# Editing a nanobody against ADP-ribose pyrophosphatase

The target is ADP-ribose pyrophosphatase, an enzyme that hydrolyzes ADP-ribose.

Target sequence: MMSLMPKIGVGVLVFREGKLLLGRRKGSHGAGFWSAPGGHLEFGETPEQCAMRETLEETGLSLDVVQPGPWVNDIFTAEQKHYVTLFCIAESKAGQGEPINTEPEKCEGWGWYDCEQLPQPLFQPLEDLIEKVGNIKNLI

The binder is a 114-residue nanobody, numbered sequentially along its chain instead of by an antibody scheme.

Starting sequence: QVQLVESGGGLVQVGGSLRLSCVVSGSVFSKAIMGWYRQAPGKRREMVADISSSGVTAYAGSVKGRFTISRDNAKKTSYLQMNNVKPEDTGVYYCRLTYSGYYWGQGTQVTVSS

The two are predicted to dock like this:
């Protein structure tokens, strides 16, 4: 029997020199909105492992240390979607080079943005996180 | 239990090639990030390369274009192909598996001689 169930997402707040990694979504839910790397938590992995996996798969950046962060709850009634998003916090050093856009059908590319001047509009889970914590830089 | 066994280290001349292997015991390999790290004497262990379960790779800038990480899921093995080696590549090379934590091998010595 299949039923509607909430899904667990992981969003990854990757910081480099005080700036946040964001990309503009396309081709799916939330197209046109700016978001952090992330994806679904898979059976048997921790949120930190999911953060490492999704960031590497989407941006080519390798994360070494990942810290747990806050979570948010989003119900998208029009799409009949419900996500609990677990945010993780990580730092990427400039020596790793620039992010690459590994999934160009899902993302317009990745960039580093000043936490005081984030691009708009933000994907809802990230918007909700900021509403919860104030300025995203307070997490580092 | 997850165990990682590296092999393939040794002496290699500058400009030469060497292939390192890491065999993983346990069922988590297919979902894990596999990586190679290295440590020169008196230095911190540094990332050399990572490869995701789907094959996306990342490299340290100092090895990009010279080293290639790969994996064979059927053999539960990760490889590091080291080409055009330099004296700076000398060190102990560690295989790392990332799945709900970090698992390290014992390391294999690579020495680049002129």
């Amino acid at each position: 029997m299949m039923s509607l169930m909430p899904k667990i997402g992981v969003g990854v707040l990757v910081f480099r020199e005080g700036k946040l990694l964001l990309g503009r979504r396309k081709g799916s839910h939330g197209a046109g909105f700016w978001s952090a790397p992330g994806g679904h938590l898979e059976f048997g992995e921790t949120p930190e492992q999911c953060a490492m996996r999704e960031t590497l798969e989407e941006t080519g950046l390798s994360l070494d240390v990942v810290q747990p962060g806050p979570w948010v709850n989003d119900i998208f009634t029009a799409e009949q979607k419900h996500y609990v998003t677990l945010f993780c916090i990580a730092e990427s050093k400039a020596g790793q080079g620039e992010p690459i856009n590994t999934e160009p059908e899902k993302c317009e590319g990745w960039g580093w943005y000043d936490c005081e001047q984030l691009p708009q509009p933000l994907f809802q889970p990230l918007e909700d996180l900021i509403e919860k914590v104030g300025n995203i830089k307070n997490l580092i | 239990q997850v165990q990682l066994v590296e092999s393939g280290g040794g002496l290699v001349q500058v400009g030469g090639s060497l292939r390192l292997s890491c065999v993983v015991s346990g069922s988590v390999f297919s979902k894990a990030i596999m990586g190679w790290y290295r440590q020169a004497p008196g230095k911190r262990r540094e990332m050399v390369a990572d490869i995701s379960s789907s094959g996306v790779t990342a490299y340290a800038g100092s090895v990009k274009g010279r080293f290639t990480i790969s994996r064979d899921n059927a053999k539960k093995t990760s490889y590091l192909q080291m080409n055009n080696v330099k004296p700076e590549d000398t060190g102990v090379y560690y295989c790392r598996l990332t799945y709900s934590g970090y698992y390290w091998g014992q390391g294999t010595q690579v020495t680049v001689s002129s």

The site centers on a target helix that presents greasy Met52 and Leu56 among polar Gln49, Arg53 and Glu57, with Ser62 on a loop beyond. The nanobody's Ile33, in CDR1, rests on Met52, Arg53 and Leu56. CDR2 covers the target's Leu56, Glu57 and Ser62, while CDR3 meets its Gln49 and Met52.

All structures and binding effects here are computed estimates that experiments would need to confirm. Each candidate is built from, and compared with, the best design so far, called the template.

1. What does S54G do in CDR2? The candidate ranks about level with the template and is set aside. The binder's Ser54 only grazes the target's Glu57, so there may be little to lose in removing its side chain. The glycine version has no reliable pose, however, which leaves that reading tentative.

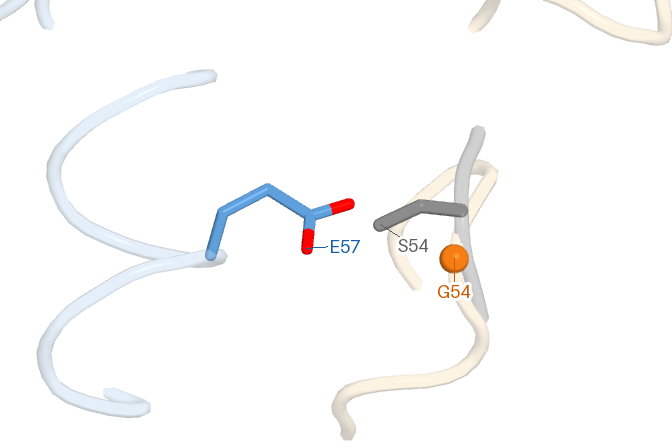
S54G beside the target's Glu57, with the old side chain in gray, the new one in orange and target residues in blue, as in all the close-ups. Throughout, dashed lines are the polar contacts of just the one model drawn; some don't hold up in repeat predictions, and the text doesn't count them.

2. How does S52N fare, also in CDR2? Predicted affinity falls. The binder's Ser52 sits against the target's Leu56 and Glu57, and asparagine's larger amide may not fit so close to the helix. The variant cannot be placed with confidence, so crowding is only an inference.

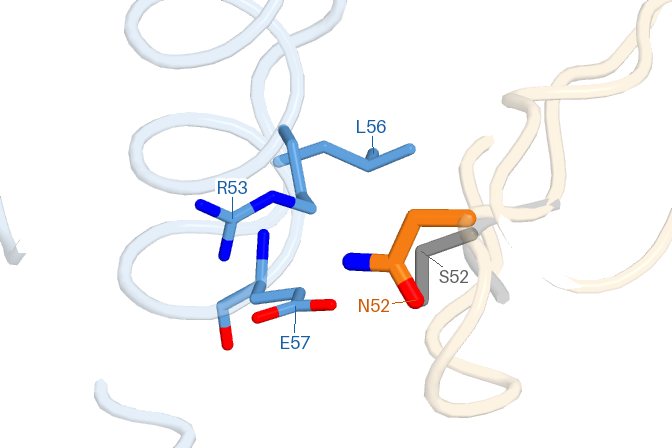
S52N laid onto the earlier design's pose, near the target's Arg53, Leu56 and Glu57.

3. What comes of Y102R in CDR3? It underperforms in silico. The binder's Tyr102 leans on the target's Met52, and aromatic rings are good partners for methionine's sulfur and methyl group. A flexible, charged arginine probably replaces that surface poorly, though no dependable pose emerges to show it.

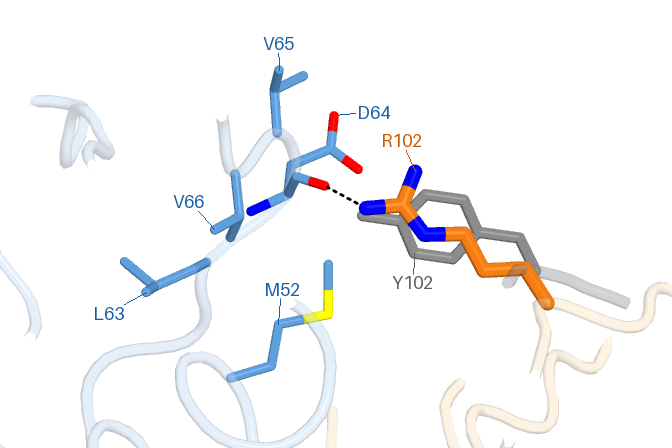
Y102R with the target's Met52 and the stretch from Leu63 to Val66.

4. Does T98S, earlier in CDR3, make a difference? The ranking hardly moves, and the template stays. The binder's Thr98 hydrogen-bonds to the target's Gln49 through its backbone, and Ser98 also bonds to Gln49. The binder's Val56 picks up contact with the target's Leu56 as well. Threonine's methyl group seems dispensable here.

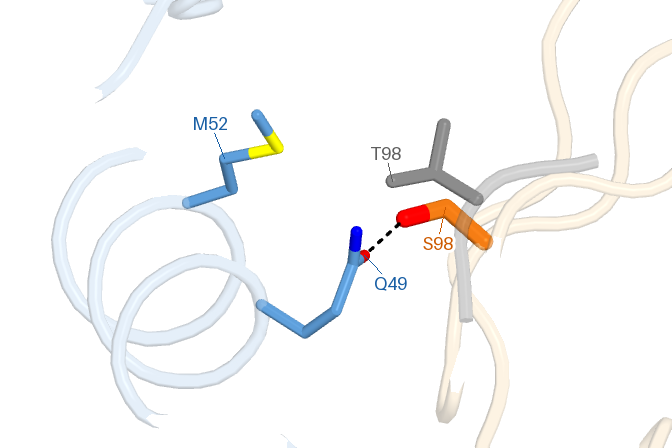
T98S next to the target's Gln49 and Met52.

5. Back at position 102, what about Y102V? This candidate ranks worse, and its binding geometry is uncertain. Valine is hydrophobic, but it is short and may not reach the target's Met52 as the tyrosine ring does. Together with the arginine result, this suggests that the position needs a broad, flat surface.

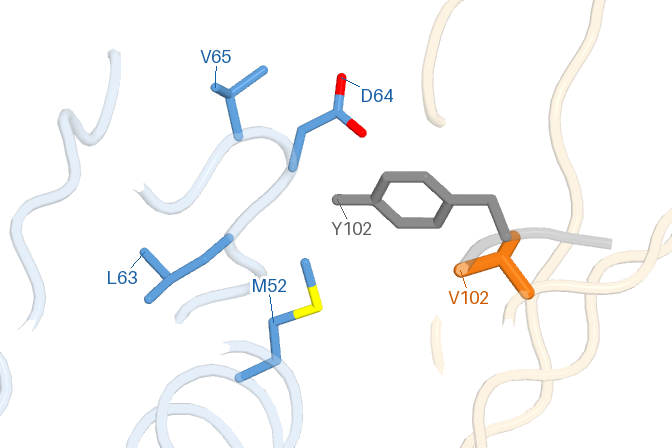
Y102V near the target's Met52, Leu63, Asp64 and Val65.

6. What happens with S54K in CDR2? Predicted affinity rises, and the candidate becomes the template. Where serine only skims the target's Glu57, lysine lies against it, and the binder's Thr98 also settles onto the target's Gln49. A long, positive side chain plausibly suits this acidic end of the helix, although no salt bridge is modelled at this stage.

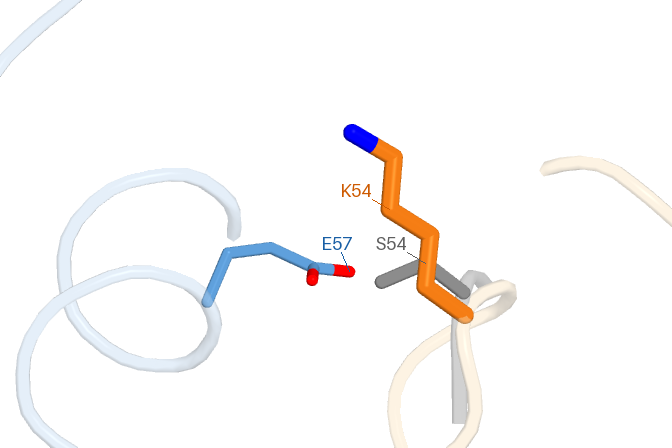
S54K alongside the target's Glu57.

7. How does Y102F compare? It performs about the same in silico, so the template keeps its tyrosine. Phenylalanine rests on the target's Met52 just as tyrosine does. With arginine and valine both ranking lower, the ring appears to be the useful part of this residue and the hydroxyl optional.

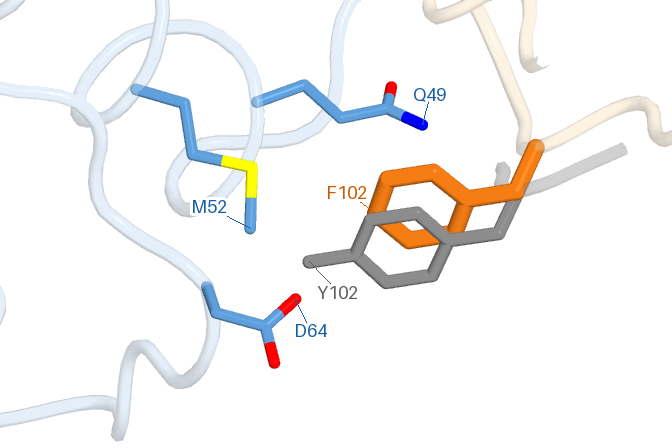
Y102F with the target's Gln49, Met52 and Asp64.

8. What is the effect of G101N in CDR3? The candidate ranks below the template. The binder's Gly101 brushes the target's Gln49, whereas asparagine finds no lasting partner. So slight a contact hardly explains the drop. Glycine may allow a backbone turn that is harder to make with a side chain attached.

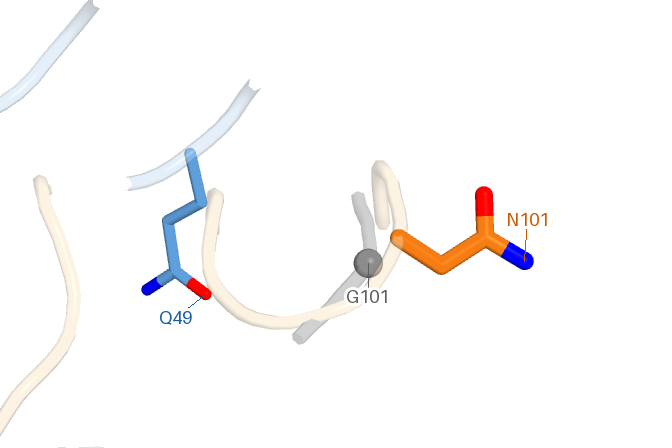
G101N near the target's Gln49.

9. What does F29L bring to CDR1? It outperforms the template in silico and replaces it. The binder's Phe29 has no consistent target contact, while leucine lightly touches the target's Phe43 and Gly44. The larger changes lie elsewhere: the binder's Lys31 forms a salt bridge with the target's Glu42, and its Ser100 hydrogen-bonds to the backbone of the target's Gly44. The smaller side chain may let the nanobody sit closer to this loop.

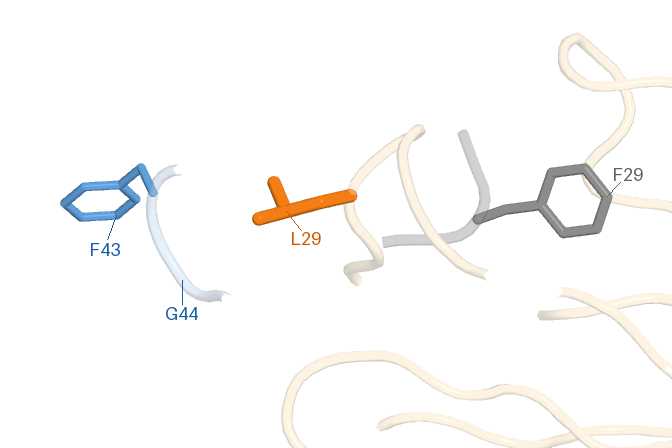
F29L by the target's Phe43 and Gly44, with the old binder laid onto the new pose.

10. Taken together, what do T98V/Y99S do to CDR3? Predicted affinity is essentially unchanged, and neither edit is kept. Val98 presses on the target's Gln49 and Met52, which threonine only grazes in this template. Ser99 gives up tyrosine's contacts with the target's Gly44 and Glu45 and its hydrogen bond to the Phe43 backbone, and bonds to Gln49 through its own backbone instead. The binder's Ser100 loses its bonds to Gly44 and Gln49, while its Tyr37 and Arg96 gain a hydrogen bond and a salt bridge, respectively, to the target's Asp64. Gains and losses seem to cancel.

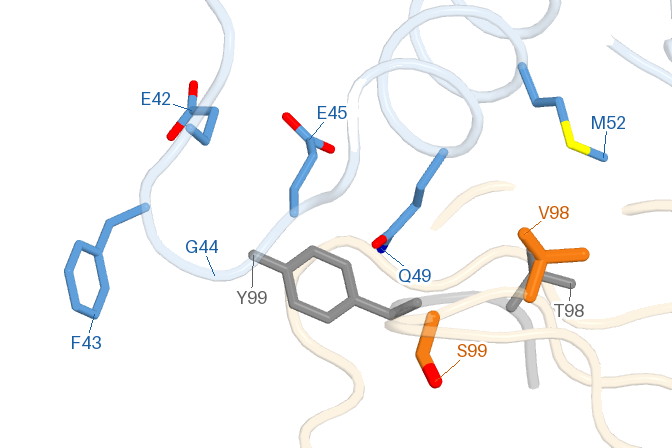
T98V/Y99S with the target's Glu42 to Glu45 loop, Gln49 and Met52.

11. And T98R, at the same CDR3 position? Predicted affinity falls steeply, and no trustworthy pose remains. The binder's Thr98 lies just within reach of the target's Gln49 and Met52. Serine is tolerated here, as is valine in a paired edit, so the likely trouble is fitting a long, charged side chain into a space suited to small ones.

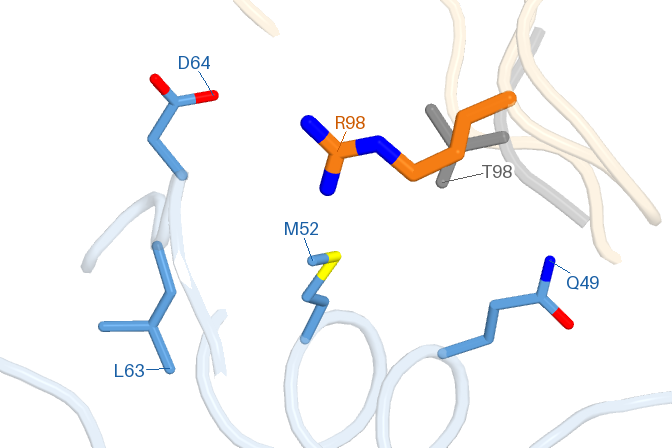
T98R among the target's Gln49, Met52, Leu63 and Asp64.

12. How does V56W/T57Y/S100N, spanning CDR2 and CDR3, turn out? It ranks far worse and cannot be positioned reliably. In the template, the binder's Val56 sits on the target's Leu56 and Glu57, Thr57 skims the target's Leu56 and Gly60, and Ser100 bonds to its Gly44 and Gln49. Adjacent large rings could crowd the end of the helix, and asparagine could upset those bonds, but the edits' effects cannot be separated.

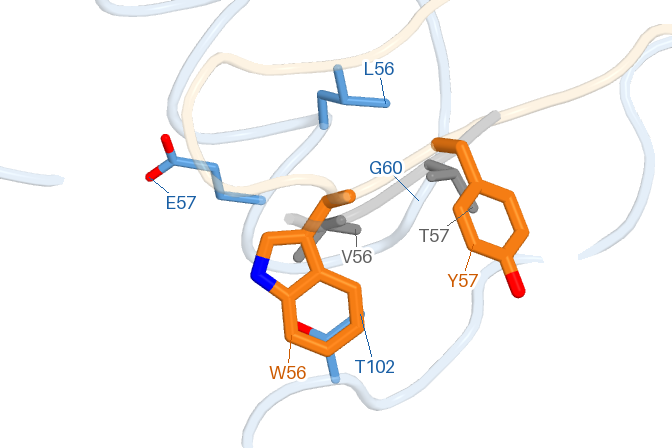
The V56W/T57Y edits near the target's Leu56, Glu57, Gly60 and Thr102.

13. Where does A32N/Y99S, in CDR1 and CDR3, leave the design? The candidate ranks better, and both edits enter the template. Asn32 just reaches the target's Arg53, where alanine has no regular contact. Ser99 trades tyrosine's hold on the target's Phe43 to Glu45 segment for a light touch on Gln49, and the binder's Ser100 again loses its hydrogen bonds. Meanwhile, the binder's Lys54 gains a salt bridge to the target's Glu103. That pairing may help, but the contacts do not clearly explain the gain, and neither edit is tested alone.

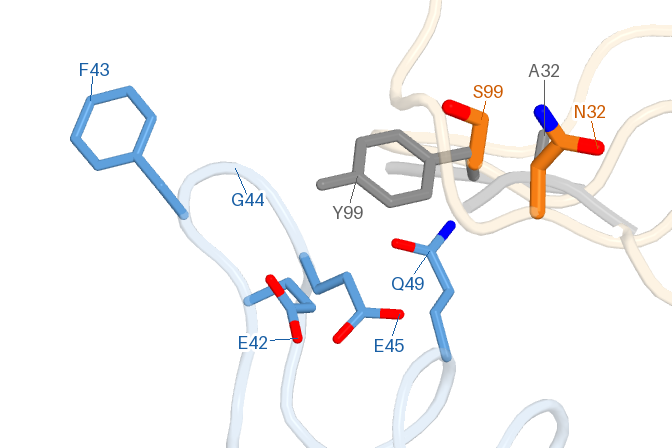
A32N/Y99S with the target's Glu42 to Glu45 loop and Gln49.

14. What follows from S99P in CDR3? It underperforms the template in silico. Proline actually touches more of the target, resting on Glu45 and Gln49 where serine only brushes Gln49, so the contacts do not account for the result. Its ring restricts the backbone and removes an amide hydrogen, either of which could disfavor the shape this loop needs.

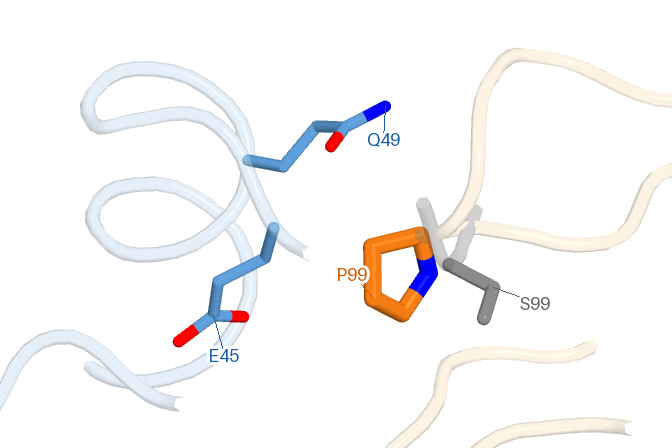
S99P beside the target's Glu45 and Gln49.

15. What is the result of V56I/T57A/Y102F, in CDR2 and CDR3? Predicted affinity rises, making this the new template. Each residue keeps its predecessor's partners on the target: Ile56 lies on Leu56, Glu57 and Thr102, Ala57 grazes Leu56 and Gly60, and Phe102 stays on Met52. The binder's Asp50 also regains close contact with the target's Ser62. Y102F alone makes little difference in an earlier template, which hints at the CDR2 pair, perhaps through a fuller fit of isoleucine. No single edit can take the credit.

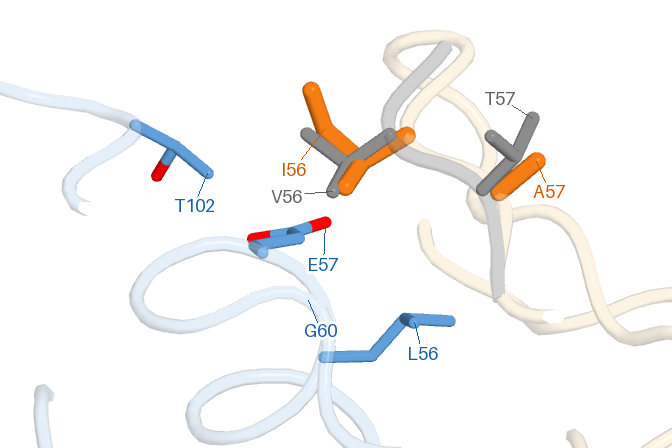
The V56I/T57A edits with the target's Leu56, Glu57, Gly60 and Thr102.

16. What about I56L/A57L/S99P, in the same two loops? The candidate underperforms badly in silico, with no convincing pose. The edits reshape the binder's Ile56 against the target's Leu56, Glu57 and Thr102, and add bulk where Ala57 skims the target's Leu56 and Gly60. They also put proline at Ser99, whose backbone now hydrogen-bonds to the target's Gln49. S99P already ranks worse on its own, so the leucines' share of the loss is unclear.

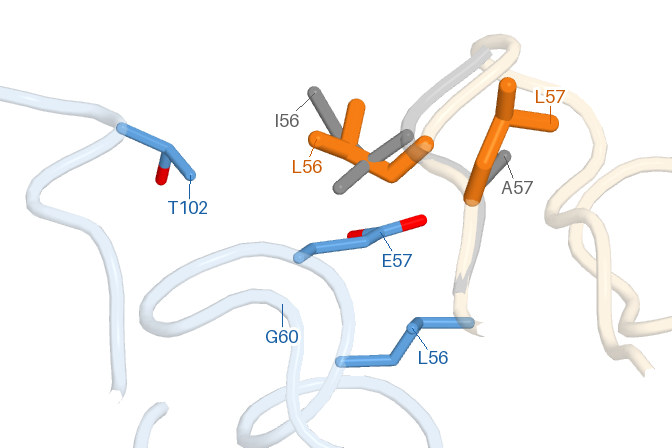
The I56L/A57L edits by the target's Leu56, Glu57, Gly60 and Thr102.

17. How does K31L play out in CDR1? Predicted affinity falls sharply. The binder's Lys31 lies against the target's Glu42 and Arg53, forming a salt bridge with the first while sitting near the like charge of the second. Leucine holds on to neither, and the binder's Leu29 loses its contact with the target's Glu45. The lysine seems to anchor this part of CDR1, a benefit that outweighs any repulsion from the arginine.

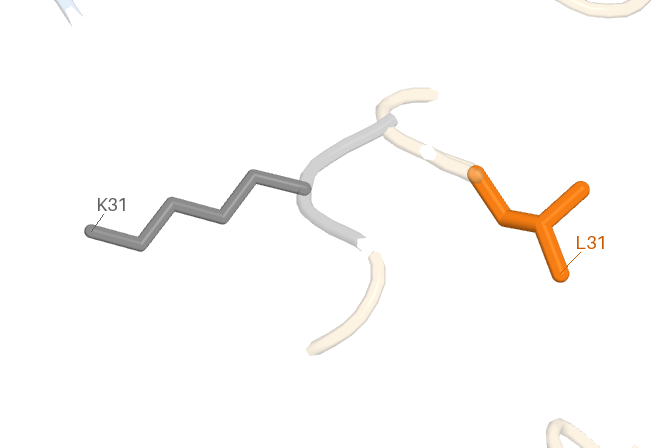
K31L with the old binder laid onto the new pose and no target residue close enough to be drawn.

18. What do D50G/I56V/S99Q do across CDR2 and CDR3? The candidate ranks far below the template. Gly50 loses aspartate's hydrogen bond and close fit with the target's Ser62. Val56 keeps the target's Leu56 and Glu57 but no longer reaches its Thr102, and Gln99 only brushes the target's Gln49, without serine's backbone bond. The binder's Leu29 also slips off the target's Glu45. Valine serves at position 56 in earlier templates, so the other edits are likelier causes, though neither is isolated.

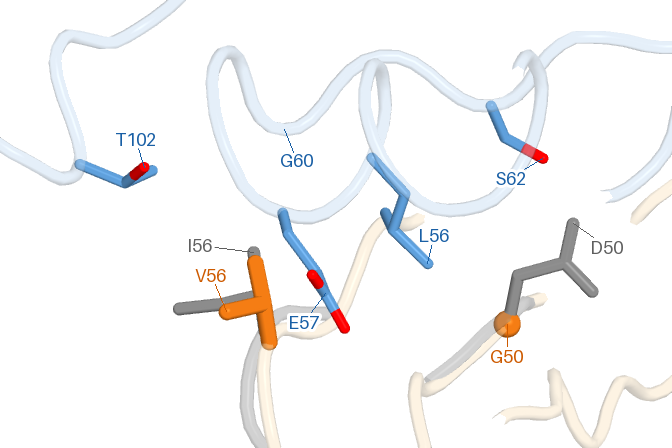
The D50G/I56V edits with the target's Leu56, Glu57, Gly60, Ser62 and Thr102.

The best design overall is candidate 15, which carries F29L/A32N/S54K/V56I/T57A/Y99S/Y102F. It ranks far better than the starting nanobody, and its interface is predicted with confidence.

Final sequence: QVQLVESGGGLVQVGGSLRLSCVVSGSVLSKNIMGWYRQAPGKRREMVADISSKGIAAYAGSVKGRFTISRDNAKKTSYLQMNNVKPEDTGVYYCRLTSSGFYWGQGTQVTVSS

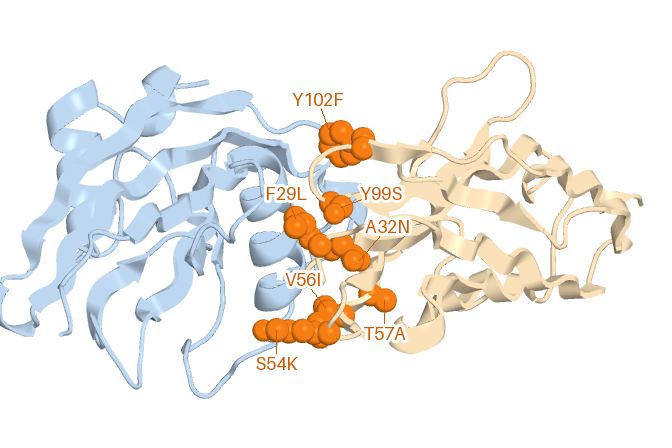
The whole final complex, with the target in pale blue, the binder in pale orange and the side chains that differ from the start as orange spheres.

So what does this target want from a binder? The predictions favor nonpolar cover for its helix. That means an aromatic ring at binder position 102 for the target's Met52, and a branched aliphatic residue at position 56 for the target's Leu56, Glu57 and Thr102. The binder's Ile33, never edited here, spans Met52, Arg53 and Leu56.

Around that core, they favor positive side chains facing the target's acidic groups: Lys31 for Glu42, and Lys54 for Glu57, with which it forms a salt bridge in the final model. Leucine is preferred to phenylalanine at binder position 29, beside the target's Gly44 and Glu45. The binder's Asp50 hydrogen-bonds to the target's Ser62 and looks worth keeping, though it is changed only alongside other edits.

Close to the helix, the predictions favor small residues: the binder's Ser52 by Leu56 and Glu57, and its Thr98, Ser99 and Gly101 near Gln49. They disfavor arginine at binder positions 98 and 102, valine at 102, asparagine at 52 and 101, proline at 99 and leucine in place of Lys31. Bulky residues at 56 and 57 are also suspect, although that evidence comes only from combined edits.